A binder to this DUF4398 domain-containing protein from a Betaproteobacteria bacterium faces a mixed surface. Aromatic and aliphatic side chains lie among charged ones on the target's helices, so the binder must cover greasy patches while leaving nearby charges with partners or access to water.

Target sequence: MAVYRSLASLLVCLVMAGCGTFSSKGEPELGFGIRAFEDGEHVYAARLLQLSLDAGLRGTSNRASAHKYLAFIHCASSRIQQCRDEFKMALEVDSSFDLRDDEAGHPIWGPAFRSVKPKK

Starting binder, a 94-residue minibinder: DDEDEDEDEEEIDFENIDFDALDLEEGFDVVFEQFRQMARKYSRRKNEGGDGDESFDEVYEKGRELYRRFKRRMKKKYGPDYKEYFRELLEKNQ

In silico complex, binder last:
Amino acid sequence: MAVYRSLASLLVCLVMAGCGTFSSKGEPELGFGIRAFEDGEHVYAARLLQLSLDAGLRGTSNRASAHKYLAFIHCASSRIQQCRDEFKMALEVDSSFDLRDDEAGHPIWGPAFRSVKPKK
Amino acid sequence: DDEDEDEDEEEIDFENIDFDALDLEEGFDVVFEQFRQMARKYSRRKNEGGDGDESFDEVYEKGRELYRRFKRRMKKKYGPDYKEYFRELLEKNQ
Repeated sequence: MAVYRSLASLLVCLVMAGCGTFSSKGEPELGFGIRAFEDGEHVYAARLLQLSLDAGLRGTSNRASAHKYLAFIHCASSRIQQCRDEFKMALEVDSSFDLRDDEAGHPIWGPAFRSVKPKK
Repeated sequence: DDEDEDEDEEEIDFENIDFDALDLEEGFDVVFEQFRQMARKYSRRKNEGGDGDESFDEVYEKGRELYRRFKRRMKKKYGPDYKEYFRELLEKNQ
């Protein structure tokens, strides 16, 4: 358990970087953040998604997913440049990242993603 | 008591949190700290094959209930525009 908070505040980077023994590092936050987005709680969702990344979420696909939903939240709130910035981060952590077909047609974040998706 | 209360205090009684005594950022952090503690208990219980039957949804709803309490207090403090203050908080913590 990560019950050594006082020690964690002093050694947080070393423990998170060197251990990886927390088998679901950041994954609960990611899952609950996605659920919060689906429920329309965008502020709560955005914080949970950011915490998933800060907790050391593993896997390029999971990290890209966190950035994808952050982009969705920004675009839904008319923060288009921040939306594009998050899509860029998704592509940086996972170069194969793409929107699903049922996501790509969205009138706001679909065009935002295409504006930052690399051309060949 | 000047000792670090690291282990004995991790089970903070979130049912009695006084959100009016906390600023916006502090209250927001407390909500997510409780959430993380519950999520860790859920994961550990599932790994041990426990029969607690707390599902993903049940853990989520507990965290969301605390978040709703926090929102009610912030809405009272900041009025109907409390969501704009939350957005400002998120922008600060990017």

All structures and binding changes here are computational predictions, unconfirmed by measurement. Each trial makes two binder mutations in the parent sequence, the best design so far, so neither can be judged alone.

## Trial 1: F32->Y and K71->R

F32->Y with K71->R is expected to reduce affinity sharply. In the parent sequence, binder F32 on helix 1 rests against target Y44, R47, L48 and L51, while K71 on helix 2 forms a salt bridge with target E41. The variant cannot be placed reliably, but a hydroxyl may suit that largely nonpolar patch poorly.

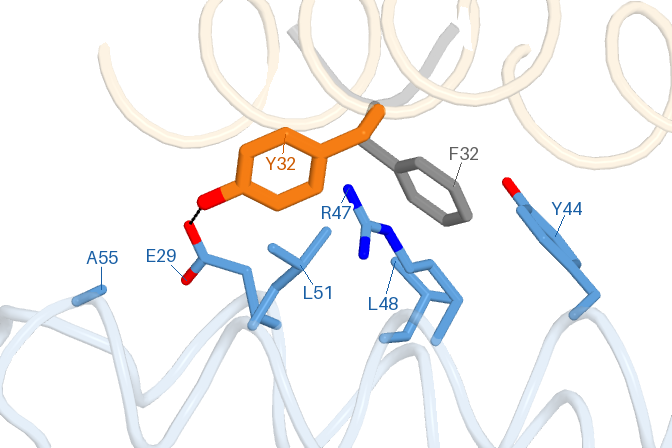
F32->Y near target Y44, R47, L48 and L51, with the old side chain gray, the new one orange and target residues blue. The close-ups each come from a single predicted structure, whose polar contacts are dashed; a bond that most other predictions lack is treated as absent in the text.

## Trial 2: E10->L and E33->W

These mutations are expected to leave affinity about unchanged, and neither is kept. Loop position 10 and helix 1 position 33 make no lasting target contact before or after, so the added hydrophobic surface probably goes unused. The binder shifts, bringing its Y42 against target P28.

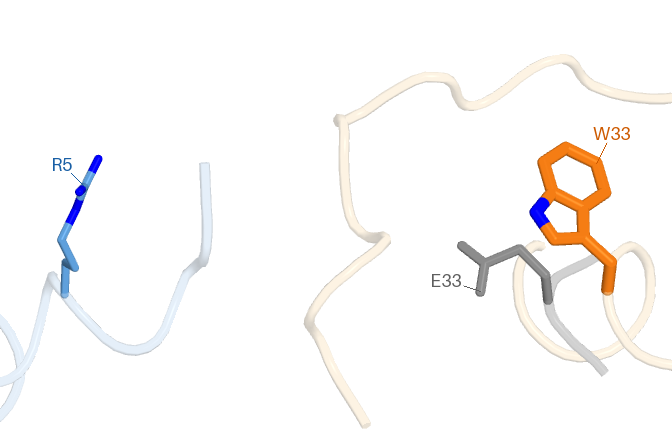
E33->W, shown with target R5.

## Trial 3: Y67->Q and L90->I

The variant is expected to bind about as well as the parent sequence, which stays. On helix 2, Q67 trades packing against target Y44 for a hydrogen bond to target E41. On helix 3, I90 keeps target V43 but loses A46 and R47. As the binder shifts, its F28 and V31 reach target Y44, perhaps compensating.

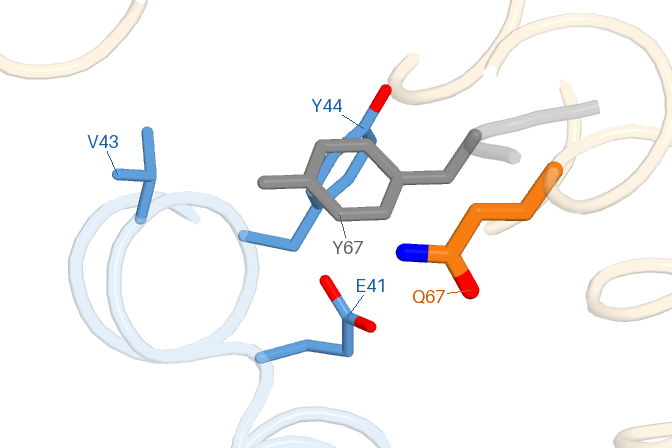
Y67->Q near target E41, V43 and Y44.

## Trial 4: F32->W and R64->Q

Together, F32->W and R64->Q are expected to reduce affinity. No dependable model of the complex emerges. Tryptophan may crowd the patch around target L48, and neutral glutamine cannot replace the salt bridges from R64, on helix 2, to target D39 and E41.

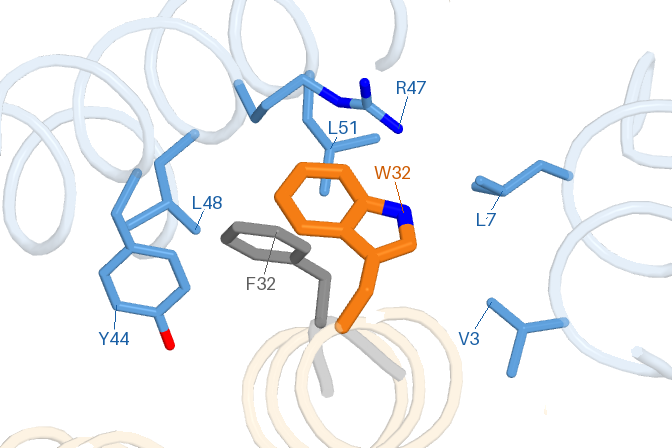
F32->W near target Y44, R47, L48 and L51.

## Trial 5: R36->F and F56->K

This variant is expected to be a weaker binder. R36 on helix 1 only grazes target E29 and L51, whereas F56 on helix 2 covers target G31, F32 and R35. The new binding geometry is uncertain, but lysine would bring a positive charge to a nonpolar patch beside an arginine.

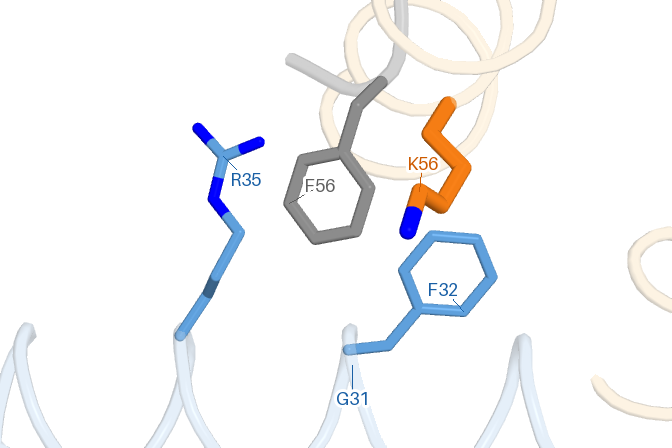
F56->K near target G31, F32 and R35.

## Trial 6: F28->E and Y60->T

The pair is expected to reduce affinity greatly. F28 on helix 1 lies against target R47, and Y60 on helix 2 spans target F32, R35 and A36 while hydrogen-bonding to D39. Losing both rings plausibly removes too much packing, although the variant has no trustworthy placement to show this.

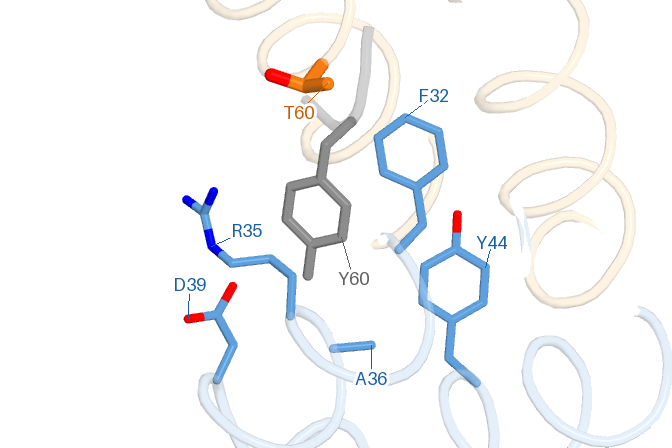
Y60->T laid onto the parent sequence's pose, near target F32, R35, A36 and D39.

## Trial 7: R87->I and N93->Q

These helix 3 mutations are expected to have little effect on affinity and are not retained. I87 replaces a like-charge encounter with target R79 by packing, and Q93 reaches target R47 with a hydrogen bond. Binder L90 loses target V43, which may offset those gains.

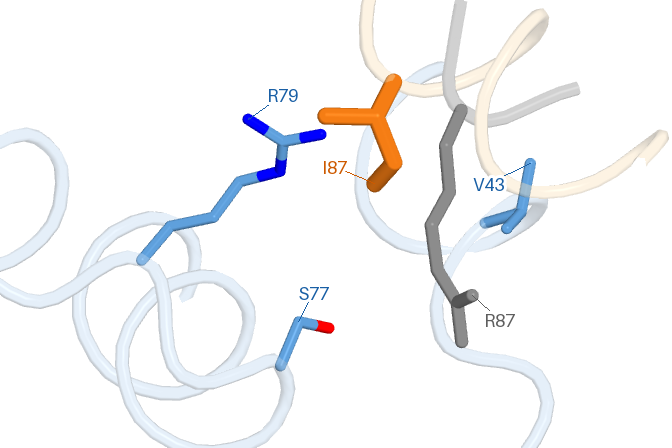
R87->I near target V43, S77 and R79.

## Trial 8: E7->Y and A39->F

A design with E7->Y and A39->F is expected to be a much weaker binder. E7 lies in a loop without persistent target contact, while A39 on helix 1 sits against target P28. A phenyl ring may not fit where a methyl group does, though the modelled complex is too uncertain to tell.

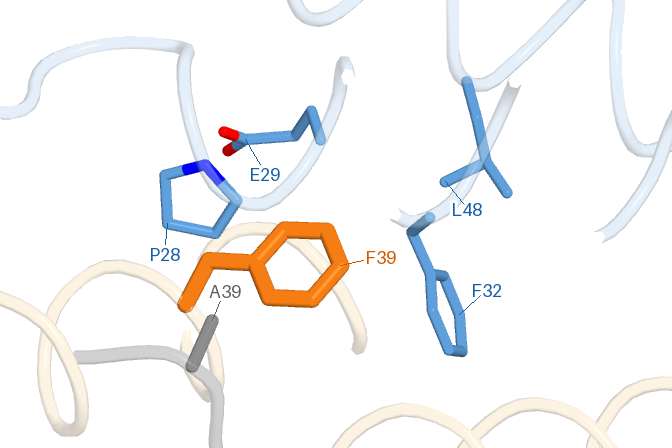
A39->F near target P28, E29 and F32.

## Trial 9: F35->M and F86->M

The two methionines are expected to enhance affinity greatly, and this design becomes the parent sequence. M35 on helix 1 keeps target F32 and L48 and adds Y44, while M86 on helix 3 keeps target V43. Flexible side chains may let the helices settle better than rigid rings do. Binder A39 gains target E29, binder Y42 gains target P28, and binder R64 moves its packing from target D39 to Y44.

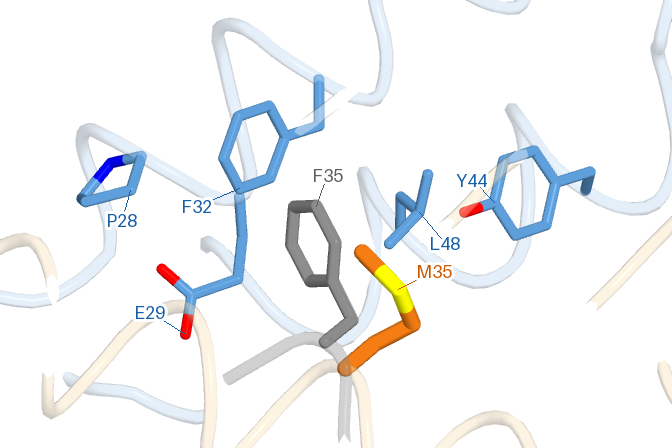
F35->M near target F32, Y44 and L48.

## Trial 10: S43->E and Y60->W

With S43->E and Y60->W, the design is expected to be a far weaker binder. At position 43 on helix 1, a hydrogen bond to target S24 gives way to simple packing. W60 keeps its packing partners but loses hydrogen bonds to target D39 and the A36 backbone. The binder shifts, perhaps because of the larger ring, and its G63 and R64 lose contacts with target Y44.

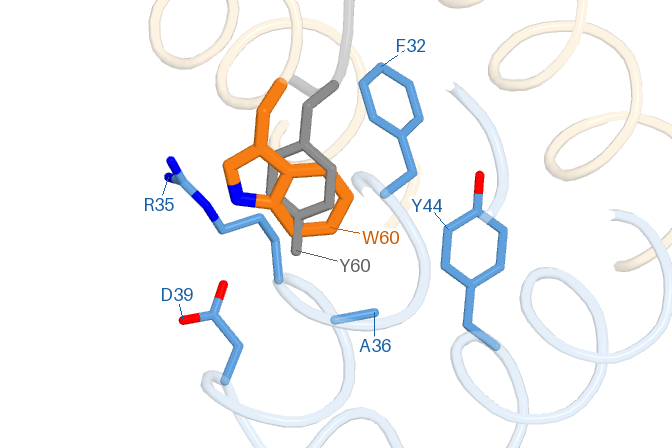
Y60->W near target F32, R35, A36 and D39.

## Trial 11: S43->Q and Y60->N

This combination is expected to leave affinity much the same, so the parent sequence stands. N60 touches only target F32, while Q43 lies against target S24 and P28, and binder R64 gains a backbone hydrogen bond with target Y44. The gains may balance the losses; either way, tyrosine at 60 appears replaceable in this setting.

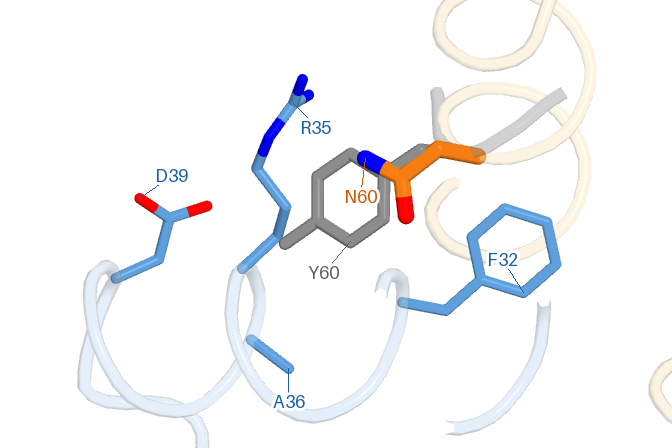
Y60->N near target F32, R35, A36 and D39.

## Trial 12: F28->Q and S43->V

Combining F28->Q with S43->V is expected to reduce affinity markedly. Q28 hardly reaches target R47, and V43 exchanges the hydrogen bond to target S24 for packing against S24 and P28. Glutamine at 43 makes the same exchange without an overall penalty, which casts suspicion on the lost ring at 28.

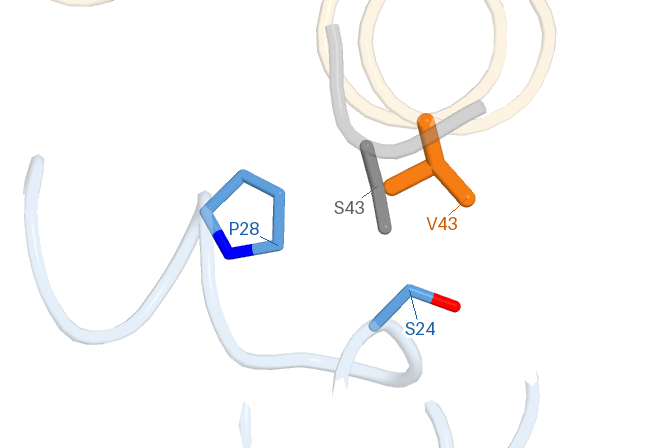
S43->V near target S24 and P28.

## Trial 13: F32->Y and Y85->R

The result is expected to be a much weaker binder. Position 85 on helix 3 makes no sustained target contact in either form. Y32 keeps target R47 and L51 but loses Y44 and L48, consistent with a hydroxyl fitting poorly there. Binder E61 also comes close to the like-charged target D39.

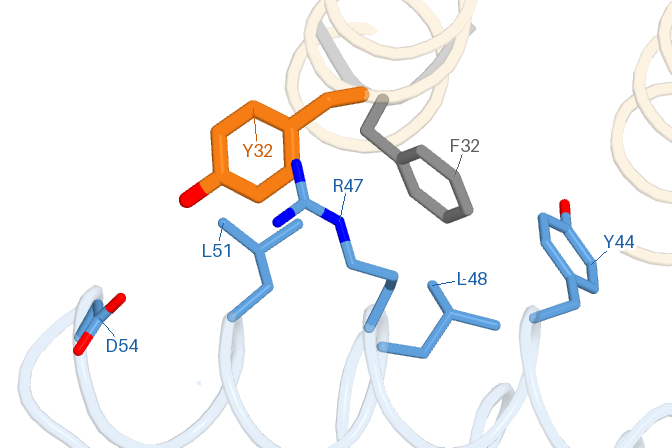
F32->Y near target Y44, R47, L48 and L51.

## Trial 14: F28->Y and R87->A

F28->Y and R87->A are expected to reduce affinity steeply. Y28 still lies against target R47, and A87 removes the like charge near target R79, so the local contacts do not explain the drop. Elsewhere, binder L90 loses target R47, and binder Y60 loses its hydrogen bond to the target A36 backbone.

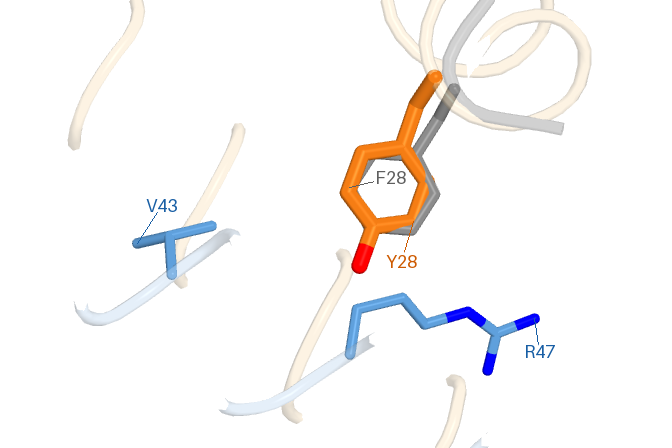
F28->Y near target V43 and R47.

## Trial 15: Y42->R and F56->L

This design is expected to be a far weaker binder. R42 on helix 1 gives up the tyrosine's packing against target P28. L56 keeps target F32 but swaps G31 for P28 as the binder shifts. Flat rings may cover these proline and glycine surfaces better.

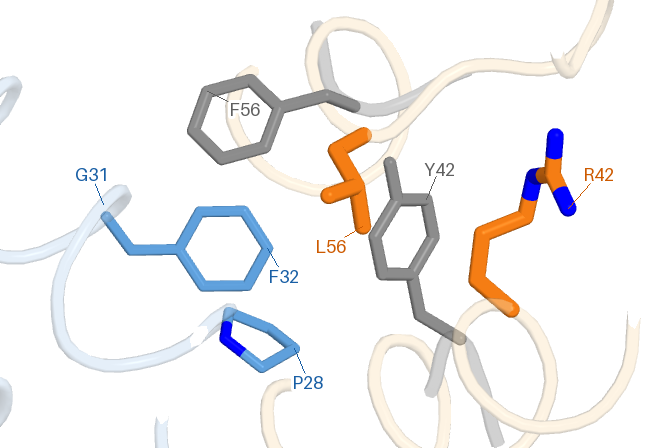
F56->L and Y42->R near target P28, G31 and F32.

## Trial 16: S43->F and Y60->M

A large reduction in affinity is expected from S43->F with Y60->M. Phenylalanine cannot hydrogen-bond to target S24 as serine does, and methionine lacks the hydroxyl that meets target D39. Trial 11 tolerates both losses, however, and without a credible bound structure the cause remains open.

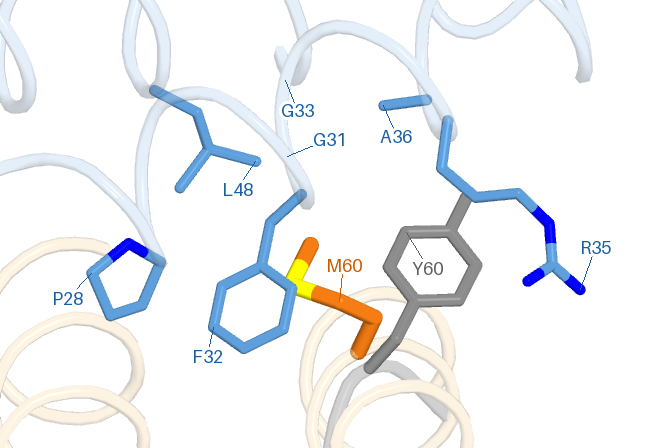
Y60->M laid onto the parent sequence's pose, near target F32, R35, A36 and D39.

## Trial 17: F32->Y and F56->I

These mutations are expected to reduce affinity severely. Y32 again loses target Y44 and L48, I56 retains only target F32, and the binder shifts. Tyrosine at 32 has now fared badly with three different partners, suggesting that it is itself a liability.

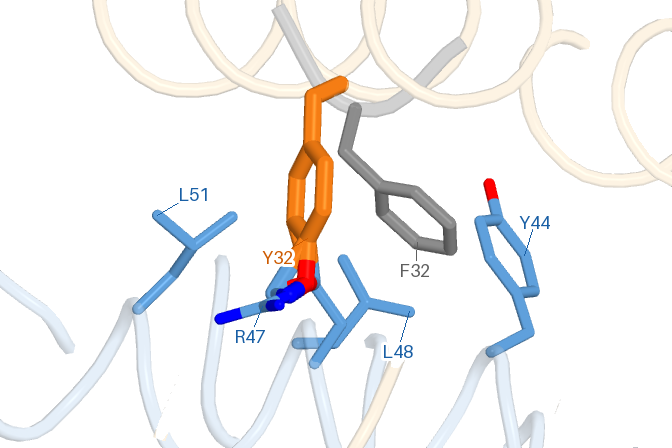
F32->Y near target Y44, R47, L48 and L51.

## Trial 18: F56->Y and R87->K

The variant is expected to be a much weaker binder. Y56 preserves packing against target G31 and F32 and adds a hydrogen bond to the G31 backbone, while K87 stays clear of target R79. These contacts do not account for the loss, though stripping water from a hydroxyl can cost more than its new bond repays.

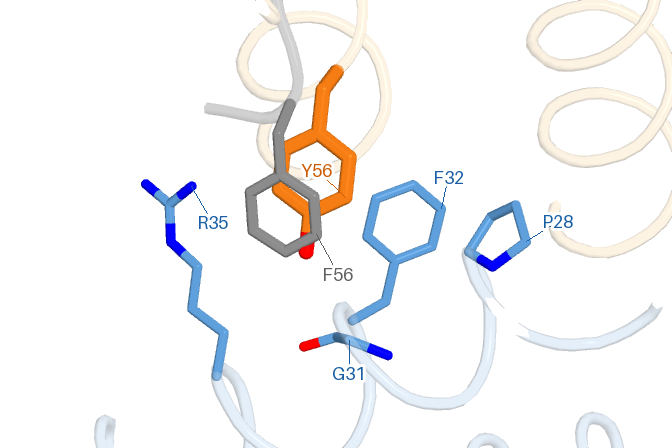
F56->Y near target P28, G31, F32 and R35.

## Trial 19: S43->R and L90->Q

S43->R with L90->Q is expected to enhance affinity, and both are kept. R43 replaces one hydrogen bond to target S24 with packing along S23, S24, K25 and P28, its length plausibly suiting this loop. Q90 moves from target A46 and R47 to V43. Binder R64 gains a backbone hydrogen bond with target Y44, while binder M35 loses target F32.

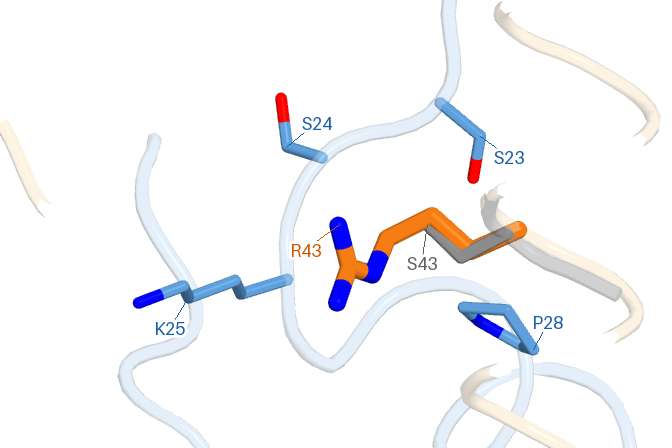
S43->R near target S23, S24, K25 and P28.

## What the predictions favor

The best design carries F35->M, S43->R, F86->M and L90->Q. Its interface is modelled with confidence, and it is expected to be a far stronger binder than the starting design.

Final sequence: DDEDEDEDEEEIDFENIDFDALDLEEGFDVVFEQMRQMARKYRRRKNEGGDGDESFDEVYEKGRELYRRFKRRMKKKYGPDYKEYMRELQEKNQ

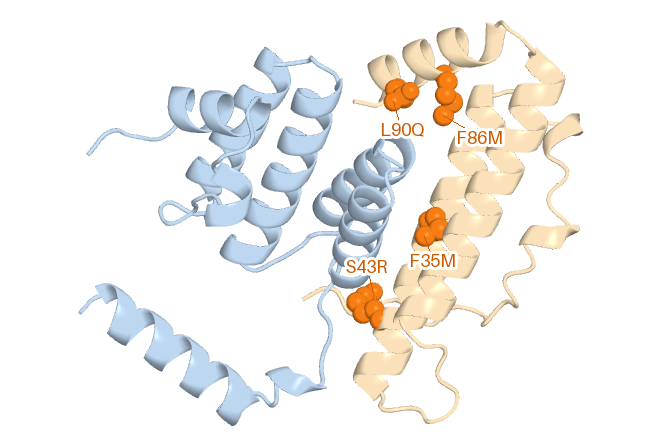
The final complex, with the target pale blue, the binder pale orange and side chains that differ from the start as orange spheres.

The predictions favor a nonpolar core: binder F28 against target V43 and R47, binder F32 and flexible M35 against target Y44 and L48, and binder F56 over target G31 and F32. Around it, binder D57 pairs with target R35, and binder R64 and K71 complement the acidic patch of target D39 and E41. Binder Y60 links target F32 to D39, although asparagine is tolerated there alongside Q43. At the edges, the favored design has small A39, aromatic Y42 and long R43 by the target's S23 to E29 stretch, with M86 and Q90 on helix 3.

The predictions argue against replacing binder F28, F32 or F56, even with tyrosine, and against bulky rings at binder positions 39 and 43 or tryptophan at 60. Each warning rests on paired mutations, with tyrosine at 32 the best supported.